# An antibody Fv against a beta-lactamase hydrolase-like protein

The binder covers a surface made of a strand near the target's N-terminus, a helix near its C-terminus, and a loop that runs into a further helix. This surface offers exposed backbone, hydrophobic patches and a cluster of charges. The target is a beta-lactamase hydrolase-like, phosphatase-like domain-containing protein from Hyphomicrobiales, and the sequence may represent one domain of it.

Target: MNINRIADDFAVSPQISPEDVAAVKAAGYKSIICNRPDGEDMGQPEAEIIARAAEAAGLPFRHIPVVSGNITMNDLTDMAAALKELPGPVFAYCRSGGRCTNLYGAIRDRGL

Starting Fv: VH: EVQLVESGGGLIQPGGSLRLSCAASGLTLSKHWMSWVRQAPGKGLEWVSVIYQAGSAEYADSVKGRFTISRDNSKNTLYLQMNSLRAEDTAVYYCARFSNPRDSWGQGTLVTVSS VL: DIQMTQSPSSLSASVGDRVTITCQASQDISFLLNWYQQKPGKAPKLLIYDADKLGTGVPSRFSGSGSGTDFTFTISSLQPEDIATYYCQQSNQIPRTFGQGTRLEIK

This is the structural model for those sequences.
């Protein structure tokens, strides 16, 4: 599992499996965000599958799907609100982690 | 008022090493993503590297493996360690913090790689 | 990486002219495009962010428009102090990439 901490309380990762949620918790993350729309690749776990695993482990979960290469103002607003509401440190994933990184960077650029 | 001041540029032979510094005031470097951007003489702007708040970094392919971005939080200073320098690394190097509606950029420091 | 292509690479215009510069991204970047002005010997200055919003202290003669892949920067009435090179930059993803620049001269 490739975790990249890009801020003091925020890290990004490629796609995870339900089995990875225990390791995310063990690494000290207090909540999970999925920035990946369902159905991007064959065999991709649905966000709901990861959400159920997170809830079973006691980690709040949020699905904020972002289309690759097309961050919208609504995406920024939704993500910024989630980061204020969810307990940190926050673990976010998408296909490679890049989308999560770009979304977080856009929030930081705008002081959201 | 944010001020970023680069230093450490100069003339170096190919294969040499140089460390650039960017001293910051009015801005706590460890709370922001900090970047290096370079501009070869008469050419456009090229992103070089970013360091994240937690200290991990990303690099342009052209410098990966040769350059290292780092930060000393106690001195509030950003660094770019440049090894195995090549003629194509000749440029003015800027440190920058990208932010809307106003960026912060230093004045730049010139690195010339020439025999 | 996202490639940014500016047009034209250079132009000359008279004081008072309307100047238009275009920028094309190699993929959809939504509204996440900035315009910079760079005067000789100086660091770049942010003029327009998020395609159409004015940066701090930027005169209203500067404007931007577009979304997706095609963007336009306009100076409505060129002033002598606008001699500079202008760059677009995408901020949709890392690495932040710049257009090759447009050098603007006054006739």
């Amino acid at each position: 599992m490739n975790i990249n901490r890009i801020a003091d309380d925020f890290a990004v990762s490629p796609q995870i499996s339900p089995e990875d949620v225990a390791a995310v918790k063990a690494a000290g993350y207090k909540s999970i965000i999925c920035n990946r729309p369902d159905g991007e690749d064959m065999g991709q776990p649905e966000a709901e599958i990861i959400a159920r695993a997170a809830e079973a482990a006691g980690l709040p979960f949020r699905h904020i799907p972002v289309v690759s290469g097309n961050i919208t103002m609504n995406d920024l607003t939704d993500m910024a609100a989630a980061l204020k509401e969810l307990p940190g440190p926050v673990f976010a994933y998408c296909r490679s982690g890049g989308r999560c990184t770009n979304l977080y960077g856009a929030i930081r650029d705008r002081g959201l | 008022e944010v001020q970023l001041v680069e230093s450490g540029g100069g003339l170096i032979q190919p294969g040499g090493s140089l460390r650039l510094s960017c001293a910051a005031s009015g801005l706590t470097l460890s709370k922001h993503w900090m970047s290096w951007v370079r501009q070869a003489p008469g050419k456009g702007l090229e992103w070089v590297s970013v360091i994240y708040q937690a200290g991990s970094a990303e690099y342009a392919d052209s410098v990966k493996g040769r350059f290292t971005i780092s930060r000393d939080n106690s001195k509030n200073t950003l660094y770019l360690q440049m090894n195995s320098l090549r003629a194509e690394d000749t440029a003015v190097y800027y440190c920058a913090r990208f932010s809307n509606p106003r960026d912060s950029w230093g004045q730049g420091t010139l690195v010339t790689v020439s025999s | 990486d996202i490639q940014m292509t500016q047009s034209p690479s250079s132009l000359s215009a008279s004081v008072g002219d309307r100047v238009t510069i275009t920028c094309q991204a190699s993929q959809d970047i939504s509204f996440l495009l900035n315009w910079y002005q760079q005067k000789p010997g100086k660091a770049p200055k942010l003029l327009i962010y998020d395609a159409d919003k004015l940066g701090t202290g930027v005169p209203s003669r500067f404007s931007g428009s577009g979304s997706g892949t095609d963007f336009t920067f306009t100076i409505s009435s060129l002033q002598p102090e606008d001699i500079a090179t202008y760059y677009c930059q995408q901020s949709n993803q890392i690495p932040r990439t710049f257009g090759q620049g447009t050098r603007l001269e006054i006739k």

Residues are numbered sequentially along each chain, without an antibody numbering scheme. Initially, heavy-chain CDR-H1 and CDR-H2 cover the strand around target I6 and the helix from T101 to R108. Light-chain CDR-L1 meets target N70 to M73, while both chains converge on the charged pair D109 and R110.

All structures and outcomes here are computed predictions, untested by experiment. Each mutant is compared with the baseline, meaning the best design up to that point.

## 1. Light-chain Q93Y

Light-chain Q93Y is predicted to bind more weakly than the starting design. The CDR-L3 glutamine rests against target N102, whereas tyrosine lies against G69 and hydrogen-bonds to its backbone. Neighbouring light-chain I94 also gains contact with target T101. These contacts do not readily explain the decline, and the starting design remains the baseline.

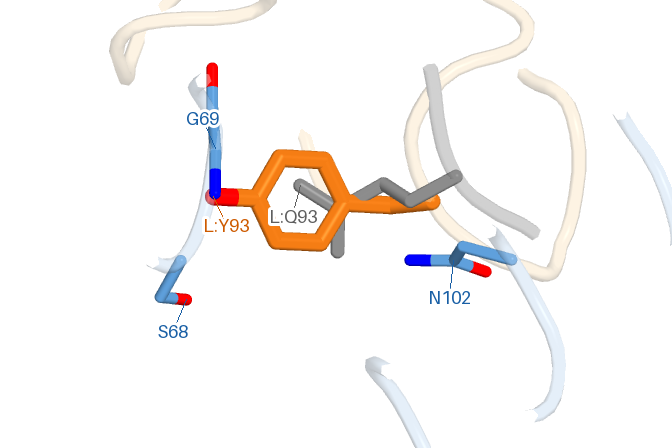
Light-chain Q93Y, with the old side chain in gray, the new one in orange, and target S68, G69 and N102 in blue. Each close-up shows one of several predicted models, with close polar atoms joined by dashes; the description keeps to bonds found in a majority of the models.

## 2. Heavy-chain Y52K/S99Y

Heavy-chain Y52K/S99Y is predicted to bind much more tightly. In CDR-H2, Y52 contacts target I6 and T101, and lysine keeps only I6. In CDR-H3, S99 scarcely reaches target D109, but tyrosine spreads across D109, R110 and G111.

Nearby, heavy-chain Q53 gains a hydrogen bond to target Y104. Heavy-chain A54 settles against target I6 and bonds with it backbone to backbone, while heavy-chain W33 loses its hydrogen bond to that residue. The new ring may cover the helix end better, and removing the old one may let CDR-H2 approach the strand, but their contributions cannot be separated. Both mutations enter the baseline.

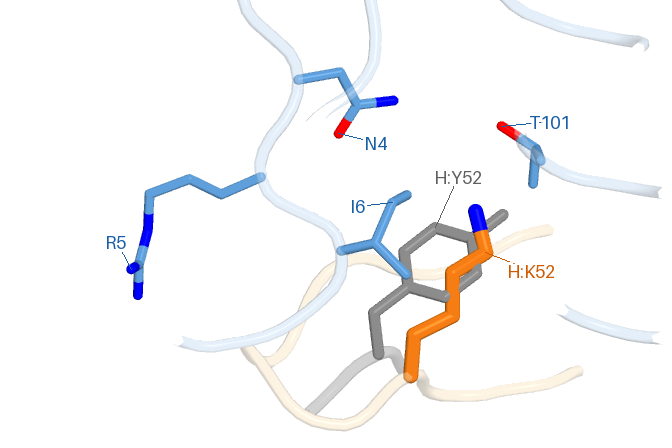
Heavy-chain Y52K beside target N4, R5, I6 and T101.

## 3. Heavy-chain K31P with light-chain F31Y

Predicted affinity is far lower for heavy-chain K31P with light-chain F31Y. In the baseline, the backbone of K31 in CDR-H1 hydrogen-bonds to target R108, and F31 in CDR-L1 covers target T72, M73 and L76. The mutant cannot be placed reliably. Proline may distort its loop, or the added hydroxyl may suit the nonpolar patch poorly.

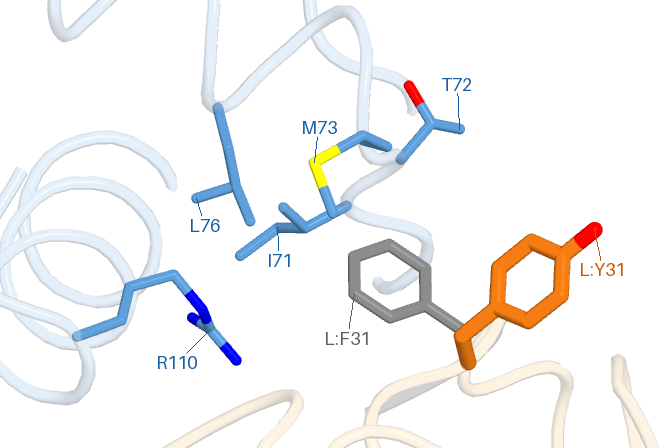
Light-chain F31Y, overlaid on the baseline pose, near target T72, M73 and L76.

## 4. Heavy-chain N100G with light-chain S30R

Combining heavy-chain N100G with light-chain S30R is expected to give a much weaker binder. N100 in CDR-H3 shares a backbone hydrogen bond with target D109, and S30 in CDR-L1 bonds to the backbone of target I71. No dependable complex emerges for the mutant. Glycine could loosen CDR-H3, and arginine may be too long to replace serine.

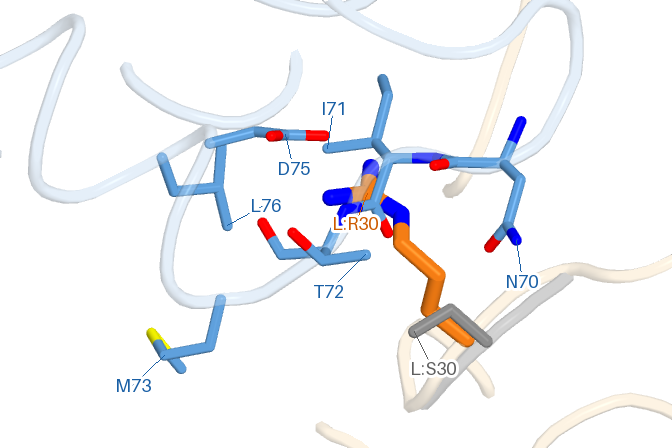
Light-chain S30R, superimposed on the baseline pose, near target N70, I71 and T72.

## 5. Light-chain N92L/R96Y

Light-chain N92L/R96Y sharply lowers predicted affinity. Within CDR-L3, N92 only grazes the target loop and N102, while R96 forms a salt bridge with target D109. Tyrosine cannot supply that charge, which is a plausible cause, although the mutant's placement is uncertain and leucine may contribute.

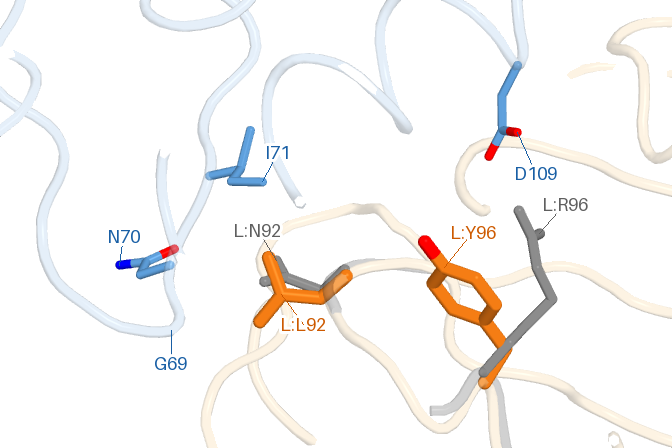
Light-chain N92L/R96Y, overlaid on the baseline pose, with target G69, N70, I71 and D109.

## 6. Light-chain F31T

With light-chain F31T, the Fv is predicted to bind far more weakly. Phenylalanine presents a broad nonpolar face to target T72, M73 and L76. The mutant has no well-defined binding position, probably because the short, polar threonine cannot cover this patch.

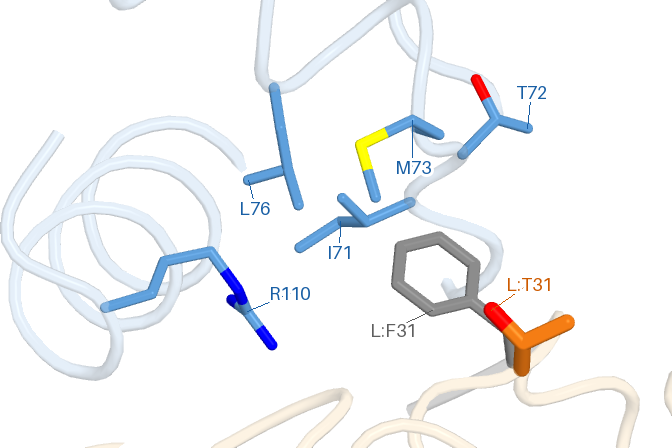
Light-chain F31T, set on the baseline pose, beside target T72, M73 and L76.

## 7. Light-chain F31Y

Light-chain F31Y on its own is expected to be a much weaker binder. Tyrosine retains contact with target M73 but loses T72 and L76, and heavy-chain S56 loses its hydrogen bond to the backbone of target R5. This mutation could therefore suffice to explain mutant 3, though it does not show that the proline is harmless. Together with threonine, it suggests that the site needs both bulk and a nonpolar tip.

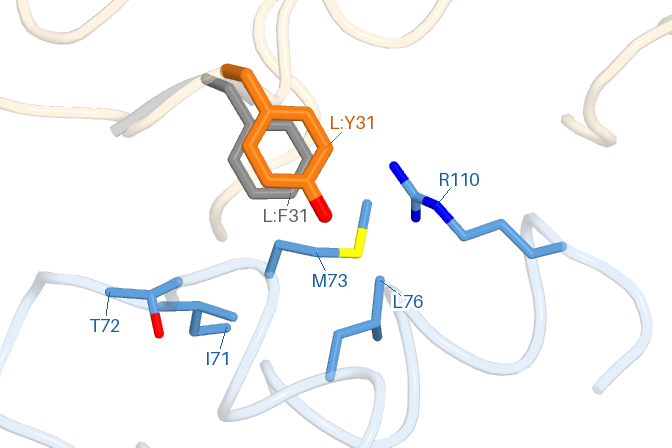
Light-chain F31Y with target I71, T72, M73, L76 and R110.

## 8. Light-chain D50N

Predicted affinity is much lower after light-chain D50N. This CDR-L2 aspartate forms a salt bridge with target R110, and the mutant finds no reliable orientation. Because asparagine preserves the approximate shape, the missing negative charge is the likely cause.

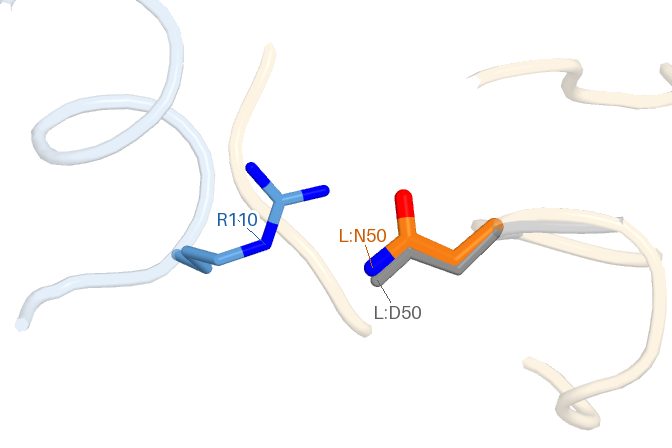
Light-chain D50N, overlaid on the baseline pose, beside target R110.

## 9. Heavy-chain K31R/F98T

Heavy-chain K31R/F98T is predicted to bind much more weakly. K31 engages target R108 through its backbone, which arginine could in principle preserve, and F98 in CDR-H3 only brushes target D109. With the mutant's position unresolved, the contacts do not explain the loss.

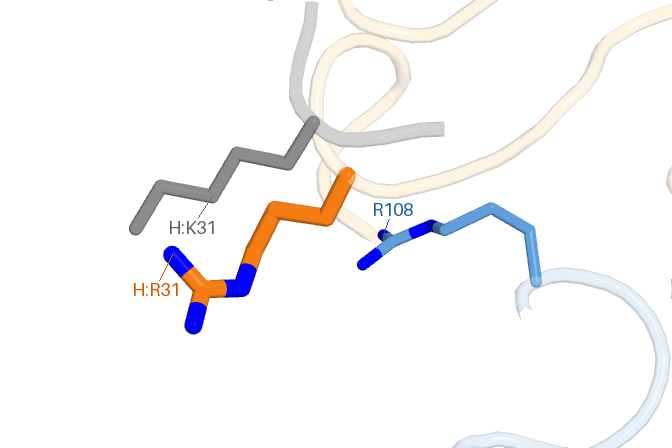
Heavy-chain K31R, superimposed on the baseline pose, beside target R108.

## 10. Heavy-chain W33K/Y99R

For heavy-chain W33K/Y99R, predicted affinity is far lower. In the baseline, W33 in CDR-H1 bridges the target's strand and helix by touching I6, T101, Y104 and G105, while Y99 covers the helix end. The mutant docks differently, with lysine forming salt bridges to target D38 and E46 and arginine finding no stable partner. The new charge pairs apparently fail to make up for the lost aromatic packing.

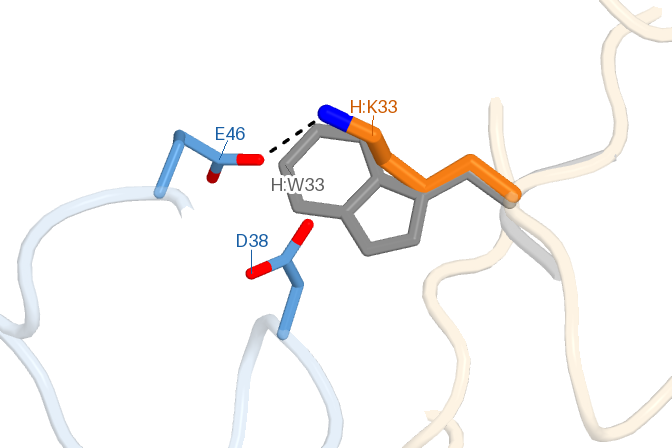
Heavy-chain W33K near target D38 and E46, with the baseline binder overlaid on the new pose.

## 11. Heavy-chain N100D with light-chain L32Y

Heavy-chain N100D with light-chain L32Y is expected to make a far weaker binder. N100 bonds to the backbone of target D109, and L32 in CDR-L1 lies against target I71. The mutant yields no trustworthy complex. Aspartate might be repelled by D109, or tyrosine might crowd I71.

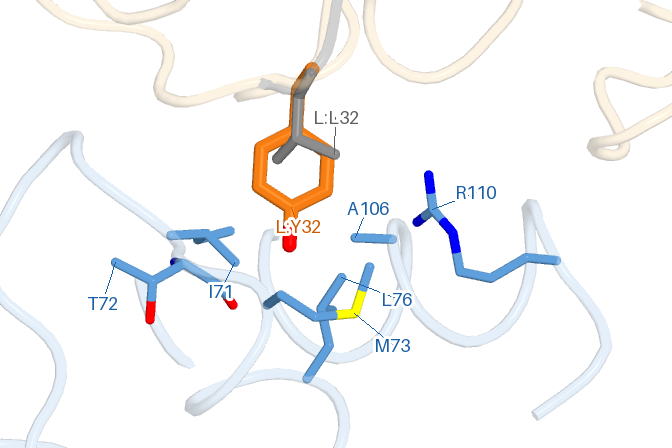
Light-chain L32Y, set on the baseline pose, near target I71, A106 and R110.

## 12. Heavy-chain W33Y

Heavy-chain W33Y greatly lowers predicted affinity. Tryptophan spans target I6, T101, Y104 and G105, whereas the tyrosine mutant cannot be positioned with certainty. Aromatic character alone seems insufficient, and the larger indole may be needed to reach both strand and helix.

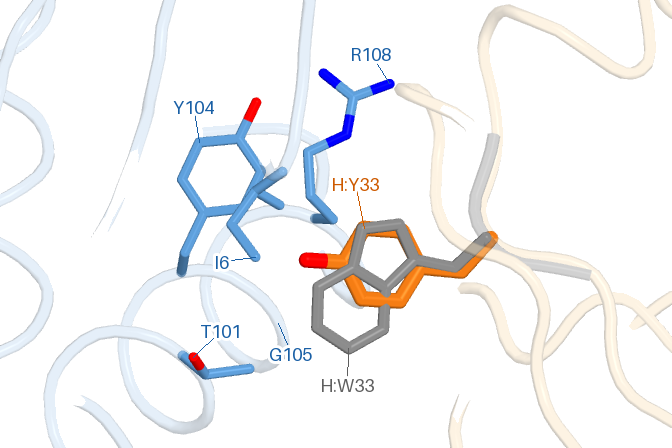
Heavy-chain W33Y, overlaid on the baseline pose, with target I6, T101, Y104 and G105.

## 13. Heavy-chain F98L

The heavy-chain F98L mutant is predicted to bind far more weakly. Phenylalanine makes only marginal contact with target D109, yet leucine leaves the complex ill defined. Direct contacts do not account for this, and the ring may instead support the shape of CDR-H3. Such a role would also fit mutant 9, which has threonine here.

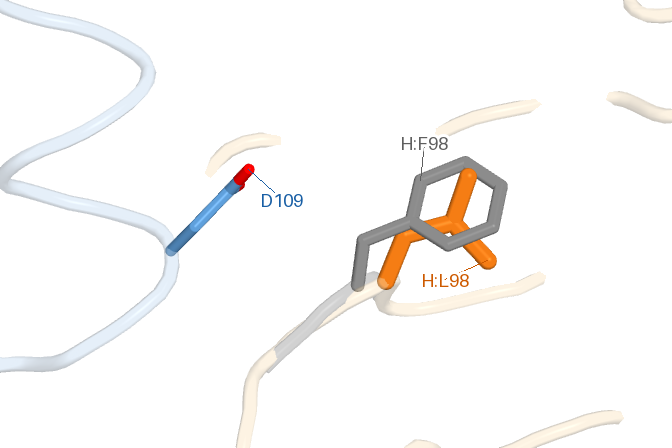
Heavy-chain F98L, superimposed on the baseline pose, near target D109.

## 14. Light-chain D28L

Predicted affinity is much higher with light-chain D28L. The CDR-L1 aspartate only skims target G69 and N70, whereas leucine rests against G69. Light-chain S30 gains a backbone-to-backbone hydrogen bond with target G69 and contact with N70, although light-chain F31 lets go of target L76.

Glycine leaves its backbone accessible, and leucine can cover it without the cost of stripping water from a charge. This probably lets the two loops draw together. D28L joins the baseline.

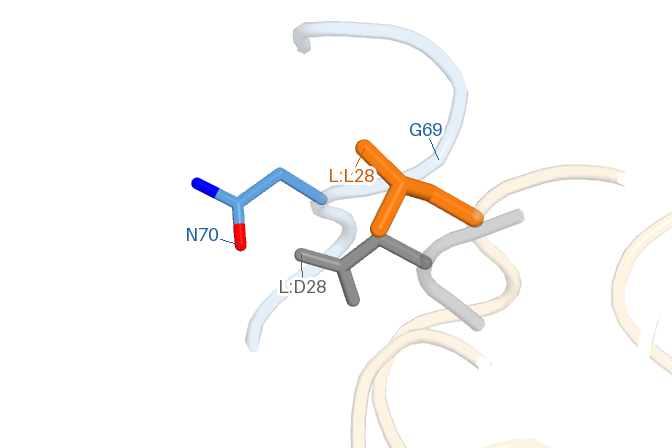
Light-chain D28L beside target G69 and N70.

## 15. Light-chain I29D/D50T

Light-chain I29D/D50T is expected to be a much weaker binder than the new baseline. I29 hardly contacts target G69, while D50 pairs with target R110. The mutant's placement is unreliable. Threonine removes the charge, as asparagine does in mutant 8, and aspartate at position 29 may also disturb the internal packing of CDR-L1.

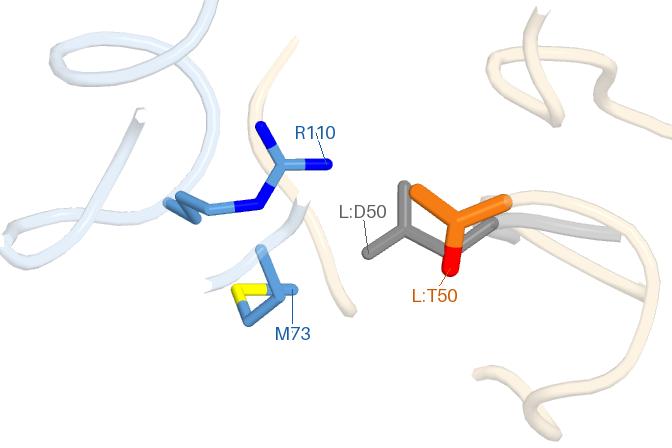
Light-chain D50T, set on the baseline pose, near target M73 and R110.

## 16. Heavy-chain W33L with light-chain L32W

Heavy-chain W33L with light-chain L32W is predicted to bind much more weakly. The original tryptophan links the target's strand and helix, and the original leucine meets target I71. No convincing arrangement survives the exchange, which may leave the first site underfilled and the second overcrowded.

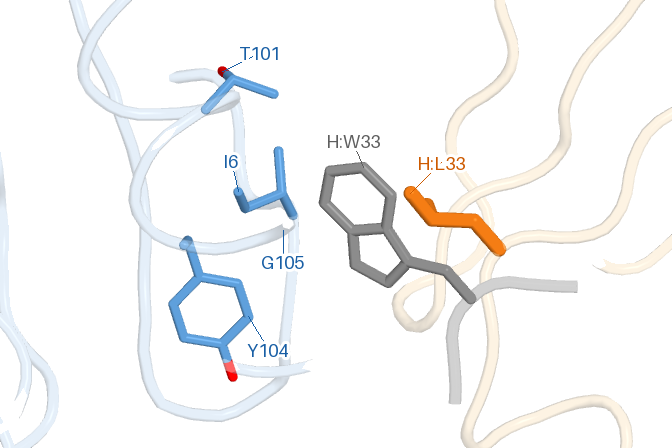
Heavy-chain W33L with target I6, T101, Y104 and G105.

## The resulting design

The best design is mutant 14, which carries heavy-chain Y52K/S99Y and light-chain D28L. It is predicted to bind far more tightly than the starting Fv, and its interface is modelled with confidence.

Final Fv: VH: EVQLVESGGGLIQPGGSLRLSCAASGLTLSKHWMSWVRQAPGKGLEWVSVIKQAGSAEYADSVKGRFTISRDNSKNTLYLQMNSLRAEDTAVYYCARFYNPRDSWGQGTLVTVSS VL: DIQMTQSPSSLSASVGDRVTITCQASQLISFLLNWYQQKPGKAPKLLIYDADKLGTGVPSRFSGSGSGTDFTFTISSLQPEDIATYYCQQSNQIPRTFGQGTRLEIK

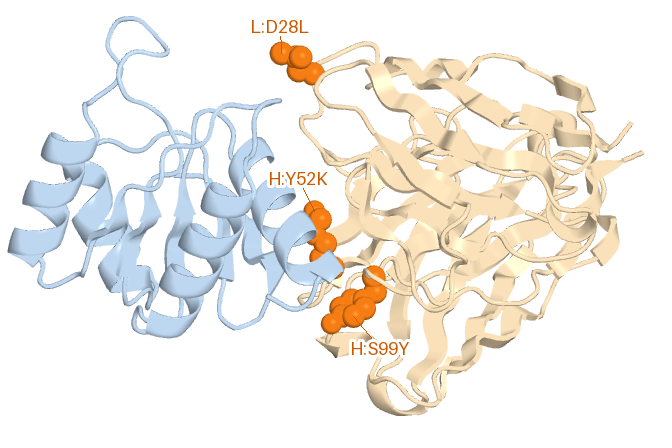
The final complex, with the target in pale blue, the binder in pale orange and the side chains that differ from the start as orange spheres.

## What this target wants from a binder

The predictions favor closely fitted rings on the target's hydrophobic patches: tryptophan at heavy-chain 33, between strand and helix, and phenylalanine at light-chain 31, over target T72 and M73. They also favor complementary charges at the helix end, with light-chain D50 opposite target R110 and, on less direct evidence, light-chain R96 opposite target D109.

Around this core, the preferred residues are leucine at light-chain 28, against target G69, and the pairing of lysine at heavy-chain 52 with tyrosine at heavy-chain 99. Hydrogen bonds to the target's backbone from CDR-H2, heavy-chain N100 and light-chain S30 complete the modelled interface.

The predictions argue against shrinking the central rings, making them more polar or removing the paired charges. They also favor keeping heavy-chain F98, despite its slight contact with the target. Even conservative substitutions at heavy-chain 33 and 98 or light-chain 31 and 50 sharply lower predicted affinity, whereas both improved mutants include a larger, more hydrophobic side chain where a small polar one had scarcely reached the target.